Designing a minibinder against CsgE

The target is the curli production assembly/transport component CsgE from Chthoniobacter, possibly one domain of it: MNRVFVLFAVILSSTCSALHAQSFDIHREVEKANKQTFPSAAHQIEENTDVKVILEVDADSFGDNAHAWSNLYIIANRIVGALSDVGRDQVGKDALERDVKKVLIIRVASTEEASIELKKGTVYIRTSASDKAMTVLQNILTTELEKALHTGHPPKE

We start from this 64-residue minibinder: SRRVTRREALNLYQDFQIYMGLPYNFGRPPRSIRLSPENRERFRDYLREKFGFDDEEIENILRL

Co-folded model of the target and the binder:
């Protein structure tokens, strides 16, 4: 091979690398969530509460925001914690079994737009998915779910 | 710098346990932070790099 061939191969390799770097793939993030993160969280919710819950993410609201996607495991952790807290006794388990079938995670632009809403069996979690939001999400989710389910009570100890 | 509550600190600790593959109860943080010296240093780095905490905030978290 001559020097022109070697240089062309190097340029092509660099171009392929750049194209591969452009390939942040929402589909890959959704697939990882649906095959790993959400099944694991749903399994733990069922273990703790006896309630089957489906977790979903609004992929369009997350878009190509890699940082928000990188926090999805934390959001799932907060969901498991909140539902386990709500369902820590039989009254809470019965309320969850009756009223909560699905959790939908939606990204919003700011904490001012954040909200928790239970409607027609779905918990709508609107979060900025920012690092700051992750520190308070479980408390907010637990509080709002207990209000919506009429189950709020202090921990025994 | 904002003061982190005990509950927030324990949630951050559990996020670290999940991140590192350490023993944890998914969604139920422990009552206290218990880490080896090596993992305590890694936890400091995690808090600094991911959440941007300063050294004073990190020491307050570790003290809880």
């Amino acid at each position: 091979m001559n020097r022109v061939f070697v240089l062309f191969a190097v340029i092509l390799s660099s171009t392929c690398s750049a194209l591969h770097a452009q390939s942040f793939d929402i589909h890959r993030e959704v697939e990882k969530a649906n095959k790993q993160t959400f099944p694991s969280a749903a399994h733990q919710i069922e273990e703790n509460t006896d309630v089957k819950v489906i977790l979903e993410v609004d992929a369009d609201s997350f878009g190509d925001n890699a940082h928000a996607w990188s926090n999805l495991y934390i959001i799932a952790n907060r969901i498991v914690g909140a539902l386990s807290d709500v369902g820590r006794d039989q009254v809470g388990k019965d309320a969850l079994e009756r009223d909560v079938k699905k959790v939908l995670i939606i990204r919003v632009a700011s904490t001012e737009e954040a909200s928790i809403e239970l409607k027609k069996g779905t918990v709508y979690i609107r979060t900025s998915a920012s690092d700051k939001a992750m520190t308070v999400l479980q408390n907010i989710l637990t509080t709002e779910l207990e209000k919506a389910l009429h189950t709020g009570h202090p921990p025994k100890e | 710098s904002r003061r982190v509550t005990r509950r927030e600190a324990l949630n951050l600790y559990q996020d670290f346990q999940i991140y590192m593959g350490l023993p944890y109860n998914f969604g139920r943080p422990p009552r206290s932070i218990r880490l080896s010296p090596e993992n305590r240093e890694r936890f400091r780095d995690y808090l600094r790099e991911k959440f941007g905490f300063d050294d004073e905030e990190i020491e307050n978290i570790l003290r809880l």

The site lies on the target's helices. From binder helix 1, Asp15 meets target Ile74, Asn77 and Arg78, Gln14 hydrogen-bonds to Asn77, Ile18 rests on Tyr73, and Arg7 pairs with Asp85. A binder loop lays Phe26 against target Ala41, Ala76 and Asn77, while helix 2 reaches target Asn71, Tyr73 and Asp131.

All the structures and binding outcomes here come from computation, with nothing measured. Each mutant is built on the running best and compared with it.

1. We begin in helix 1 with Ile18→Leu, which ranks about the same. Both side chains lie against target Tyr73, suggesting that this contact tolerates a change in branching. The starting design remains the running best.

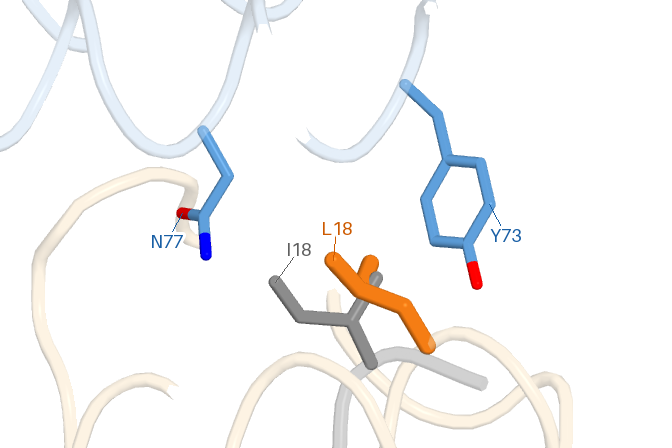
Ile18→Leu beside target Tyr73 and Asn77, with the old side chain gray, the new one orange and target residues blue. Only one of the repeated predictions is pictured each time, with dashes for its possible hydrogen bonds; some don't hold up in repeat predictions, and the text doesn't count them.

2. Ile18→Tyr ranks far better. Position 18 still sits against target Tyr73, and an aromatic ring plausibly offers it a broader surface than isoleucine or leucine does. The gain comes although binder Tyr46 loses its hydrogen bond to Tyr73. We carry Tyr18 forward.

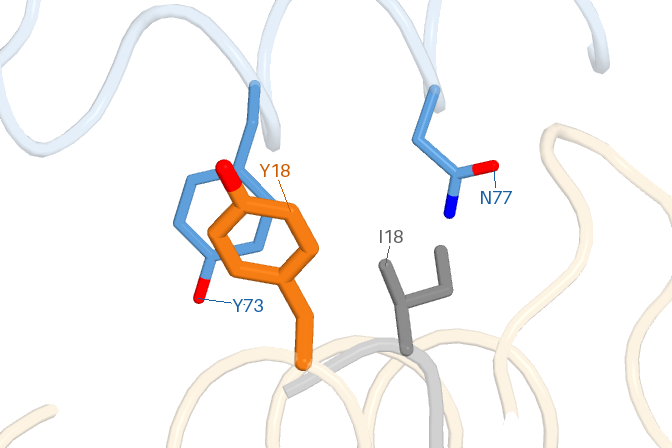
Ile18→Tyr beside target Tyr73 and Asn77.

3. In helix 2, Phe51→His is far inferior by the score. Phenylalanine lies against target Asp131 and Thr135, whereas the mutant cannot be placed reliably. A smaller, more polar ring may cover that patch poorly.

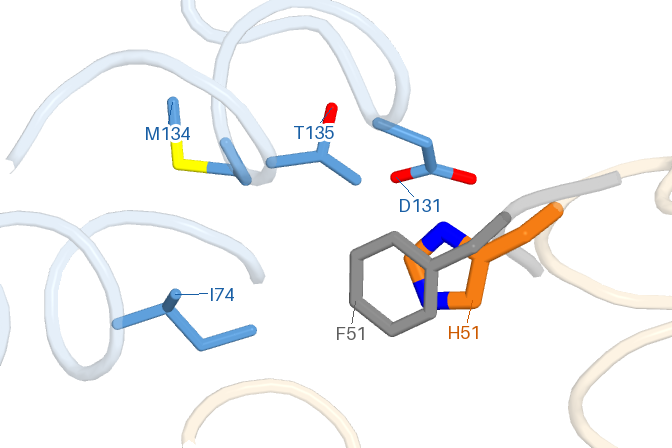
Phe51→His with target Ile74, Asp131, Met134 and Thr135.

4. Phe51→Leu is expected to reduce affinity greatly. Leucine still meets target Asp131 and Thr135, and binder Tyr24 gains contact with Tyr73, but hydrogen bonds from binder Glu8 to target Asn139 and binder Lys50 to target Asn71 disappear. Being hydrophobic seems insufficient here; shape probably matters too.

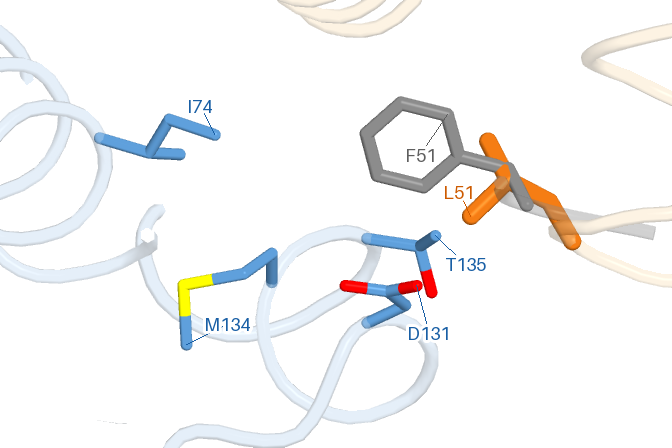
Phe51→Leu with target Ile74, Asp131, Met134 and Thr135.

5. The double mutant Arg2→His/Gln14→Ser ranks far worse. Binder Arg2, in the N-terminal loop, has no lasting target contact, and histidine only grazes target Asn139. In helix 1, serine seems too short to keep glutamine's hydrogen bond to target Asn77, although binder Asp15 gains one there. We cannot divide the loss between the edits.

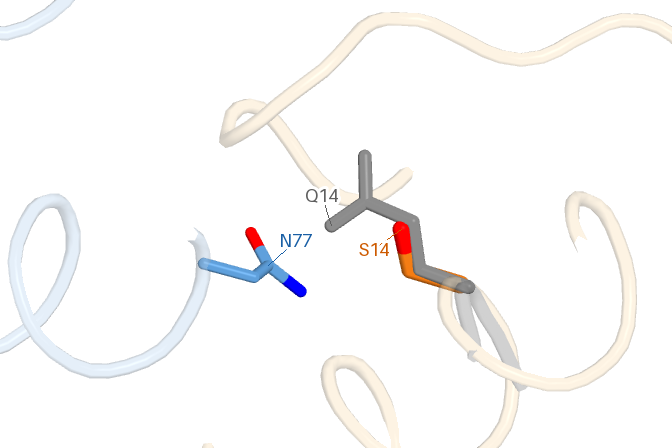
Gln14→Ser beside target Asn77.

6. With Asp15→Pro, the design is much inferior by the score. This helix 1 aspartate forms a salt bridge with target Arg78, touches Ile74 and hydrogen-bonds through its backbone to Tyr73. The mutant has no dependable placement. Proline removes the charge and tends to break helices, and either could explain that.

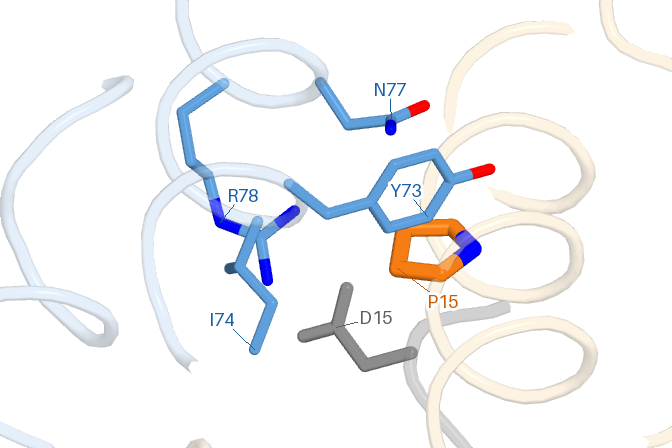
Asp15→Pro among target Tyr73, Ile74, Asn77 and Arg78.

7. In the loop, Phe26→Leu/Arg28→Lys is expected to reduce affinity sharply. Leucine keeps target Ser40, Ala41 and Asn77 but lets go of Thr37 and Ala76. Lysine preserves the salt bridge to target Glu47 without arginine's contact with Gln44. Binder Asp15 gains a hydrogen bond to Asn77, but thinner packing at either edited position may outweigh it.

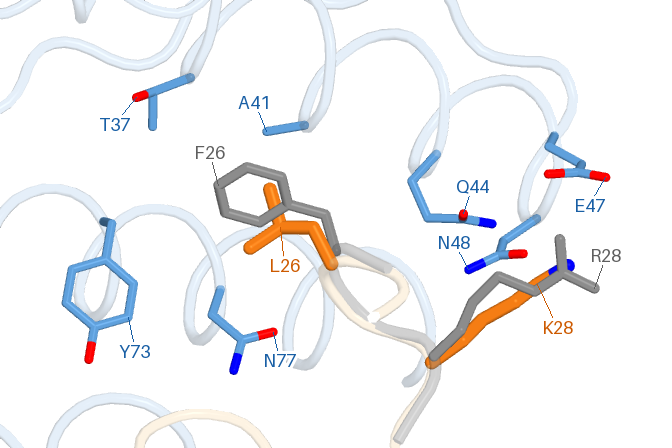
Phe26→Leu/Arg28→Lys with target Thr37, Ala41, Gln44, Glu47, Asn48, Tyr73 and Asn77.

8. Next, Arg2→Ile/Gln14→Glu ranks far worse. No trustworthy complex emerges, so we cannot follow the hydrogen bond from binder position 14 to target Asn77. Both edits make the binder more negative, which might contribute, but their effects are not separated.

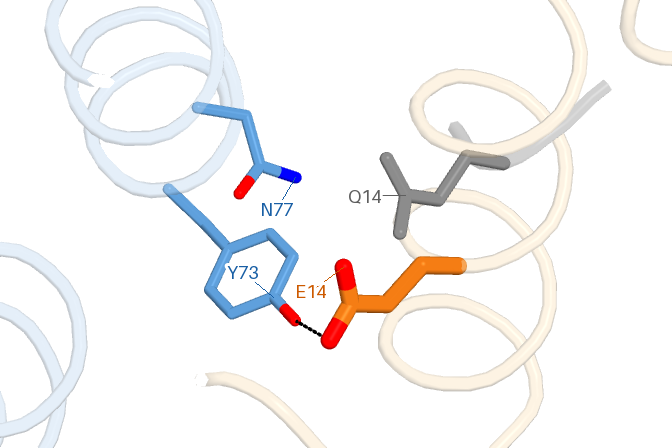
Gln14→Glu beside target Tyr73 and Asn77.

9. Back in helix 2, Phe51→Glu is far inferior by the score. Its position on the target is uncertain. A carboxylate replaces the ring lying against target Asp131, so lost packing and charge repulsion are both reasonable suspects.

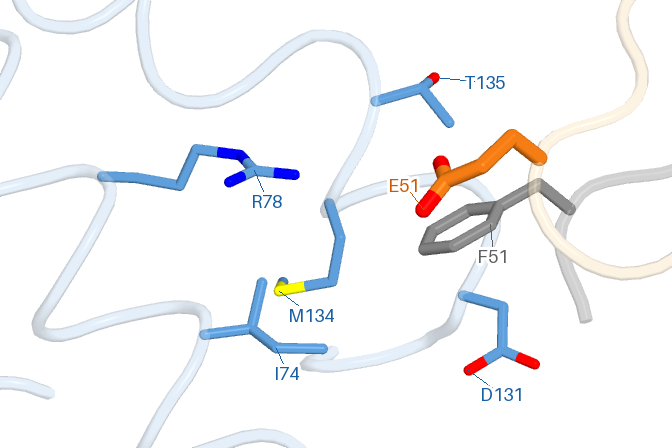
Phe51→Glu with target Ile74, Arg78, Asp131, Met134 and Thr135.

10. Phe51→Trp ranks much worse. The larger ring keeps target Thr135 and reaches Ile74 and Met134, but leaves Asp131. Elsewhere, binder Arg28 comes off target Gln44, while binder Asp15 gains a hydrogen bond to Asn77. Taken with histidine, leucine and glutamate, this suggests a patch suited to a nonpolar ring of phenylalanine's size.

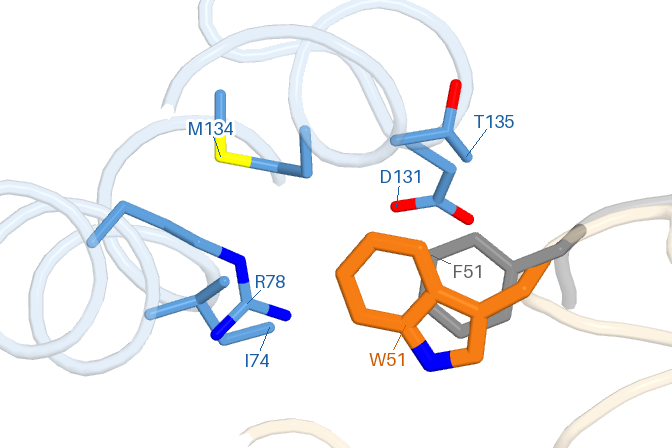
Phe51→Trp with target Ile74, Arg78, Asp131, Met134 and Thr135.

11. Near the N-terminus, Arg2→Ala is expected to reduce affinity greatly. Neither residue holds a persistent target contact, and binder Asp15 merely trades its backbone hydrogen bond to target Tyr73 for a hydrogen bond to Asn77. The contacts do not explain this loss. It does warn us against blaming position 14 alone for mutants 5 and 8, which also remove Arg2.

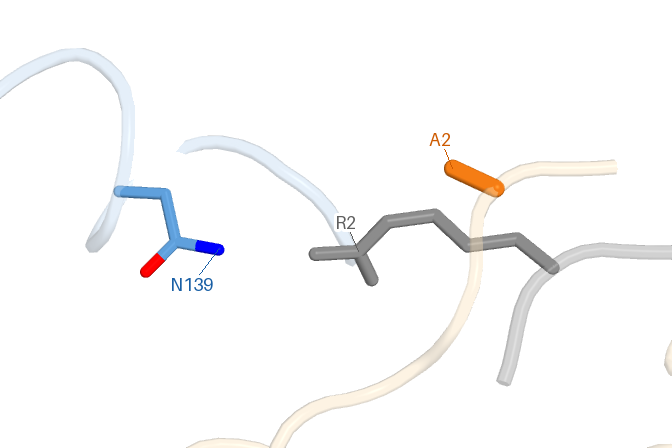
Arg2→Ala with target Asn139.

12. Editing both helices with Asp15→Trp/Tyr46→Met gives a mutant that ranks far worse. It finds no reliable arrangement on the target. Tryptophan cannot keep the salt bridge to target Arg78 and may crowd the site, while binder Tyr46 only brushes Tyr73 and Ile74 beforehand. That makes position 15 the likelier cause, though unproven.

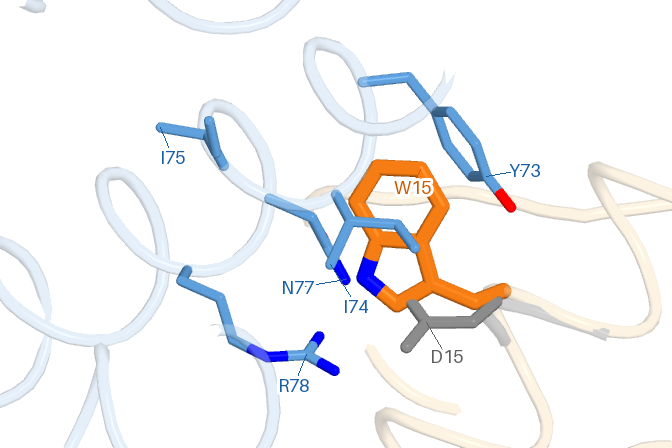
Asp15→Trp, with the mutant laid onto the earlier design's pose, among target Tyr73, Ile74, Ile75, Asn77 and Arg78.

13. The loop edit Arg28→Ile is inferior by the score. Isoleucine retains contact with target Gln44 but gives up the salt bridge to Glu47. That lost pairing probably outweighs new hydrogen bonds from binder Asp15 and Tyr46 to target Asn77 and Tyr73, respectively. Mutant 2 is still the running best.

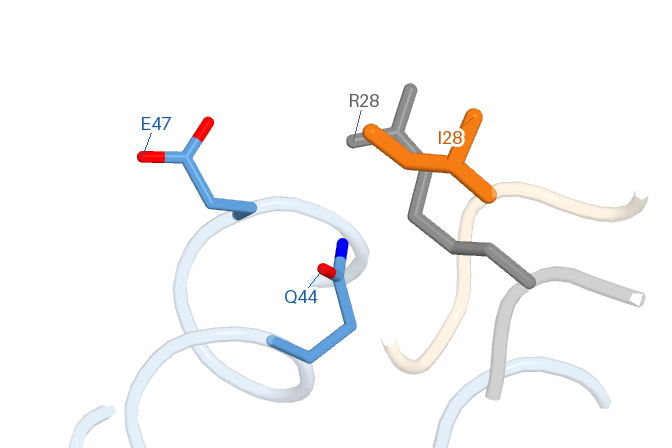
Arg28→Ile beside target Gln44 and Glu47.

14. Arg7→Leu/Phe26→Ala is expected to enhance affinity. In helix 1, position 7 loses its salt bridge to target Asp85 and finds no stable replacement. In the loop, alanine gives up much of phenylalanine's footprint, resting on target Asn77 and Val80 and hydrogen-bonding through its backbone to Gln44. The binder shifts: its Asn11 now lies against target Arg78, Asp15 hydrogen-bonds to Asn77, and Tyr18 to Thr37. Hydrogen bonds from binder Glu8, Asn11 and Gln14 to target Asn139, Gln138 and Asn77, respectively, are lost. Removing the ring may let the loop settle differently, though this pair alone cannot assign credit. We carry both edits forward.

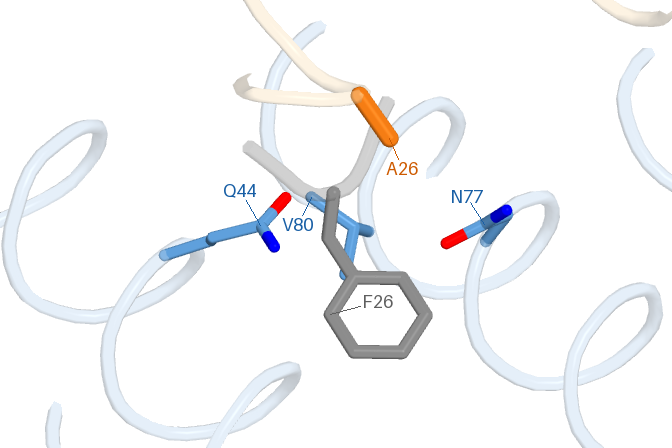
Phe26→Ala, with the old binder laid onto the new pose, beside target Gln44, Asn77 and Val80.

15. The reversal Ala26→Phe ranks far worse than the new running best. The ring spreads over target Ser40, Ala41, Gln44, Ala76, Asn77 and Val80. Binder Gln14 and Gly27 gain hydrogen bonds to Asn77, and Lys50 a salt bridge to target Asp131. However, binder Tyr18 and Asn25 lose their hydrogen bonds to target Thr37 and Asn48, and binder Tyr24 its packing against Asn77. With Leu7 held constant, alanine is clearly preferred, apparently for the contacts it allows other residues to make.

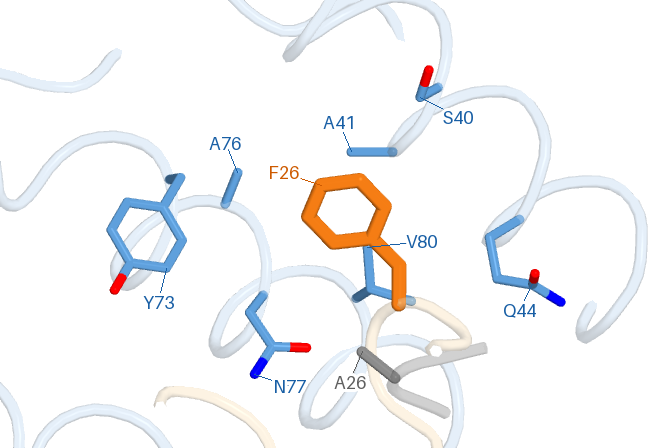
Ala26→Phe among target Ser40, Ala41, Gln44, Tyr73, Ala76, Asn77 and Val80.

16. Tyr18→Ile/Ala26→Phe is much inferior by the score. The modelled complex is too uncertain to read. The edits remove the tyrosine that engages target Thr37 and Tyr73 and restore bulk to the loop. What remains is the starting design plus Leu7, so that leucine seems to offer little by itself.

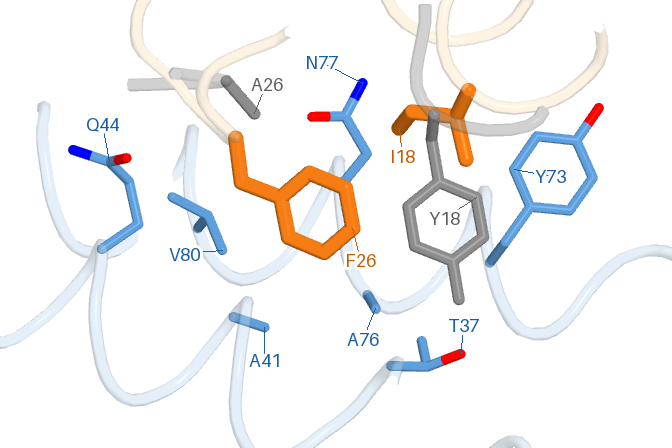
Tyr18→Ile/Ala26→Phe among target Thr37, Ala41, Gln44, Tyr73, Ala76, Asn77 and Val80.

17. In helix 2, Tyr46→Phe is expected to reduce affinity sharply. Without its hydroxyl, the ring loses a hydrogen bond to target Tyr73 and scarcely reaches that residue. Binder Tyr18 also loses its bond to target Thr37. Mutant 2 manages without the Tyr46 bond, so the hydroxyl may matter particularly in the shifted arrangement.

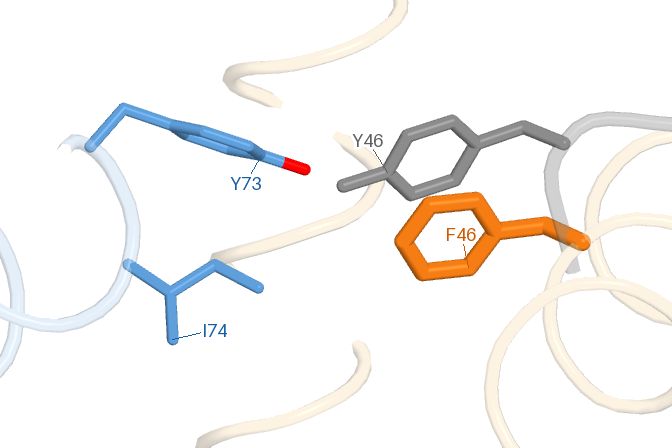
Tyr46→Phe beside target Tyr73 and Ile74.

The overall best is mutant 14, carrying Arg7→Leu/Ile18→Tyr/Phe26→Ala. It ranks far better than the start, and its interface is predicted with confidence.

Here is its sequence: SRRVTRLEALNLYQDFQYYMGLPYNAGRPPRSIRLSPENRERFRDYLREKFGFDDEEIENILRL

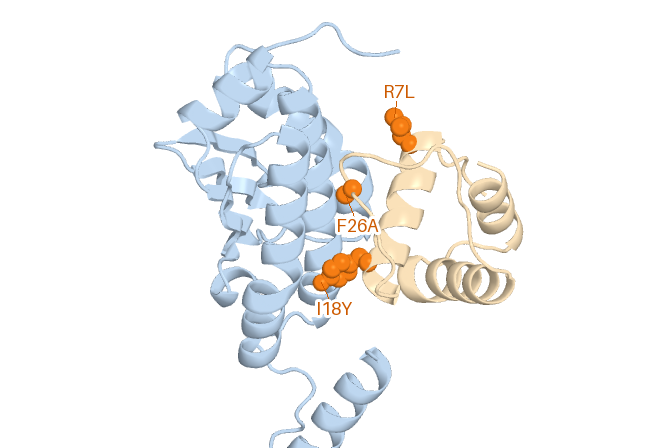
The final complex, with the target pale blue, the binder pale orange and side chains that differ from the start as orange spheres.

So what does this target want from a binder? On helix 1, the predictions favor tyrosine at 18, lying against target Tyr73 and hydrogen-bonding to Thr37, and aspartate at 15, engaging target Ile74, Asn77 and Arg78. On helix 2, they favor tyrosine at 46, hydroxyl included, and phenylalanine at 51, against target Ile74 and Asp131. Binder Lys50, never edited, adds hydrogen bonds to target Ser70 and Asn71.

In the loop, they favor a small residue, alanine, at 26, with binder Tyr24, Asn25 and Arg28 making polar contacts across target Glu47, Asn48 and Asn77. Binder Leu7 comes along without any demonstrated benefit of its own.

The predictions argue against proline or, less certainly, bulk at 15, against smaller, larger or charged replacements at 51, and against isoleucine at 28. They also favor keeping binder Arg2, for reasons the contacts do not reveal. And as position 26 shows, a side chain that touches more of the target can still make a design that ranks worse.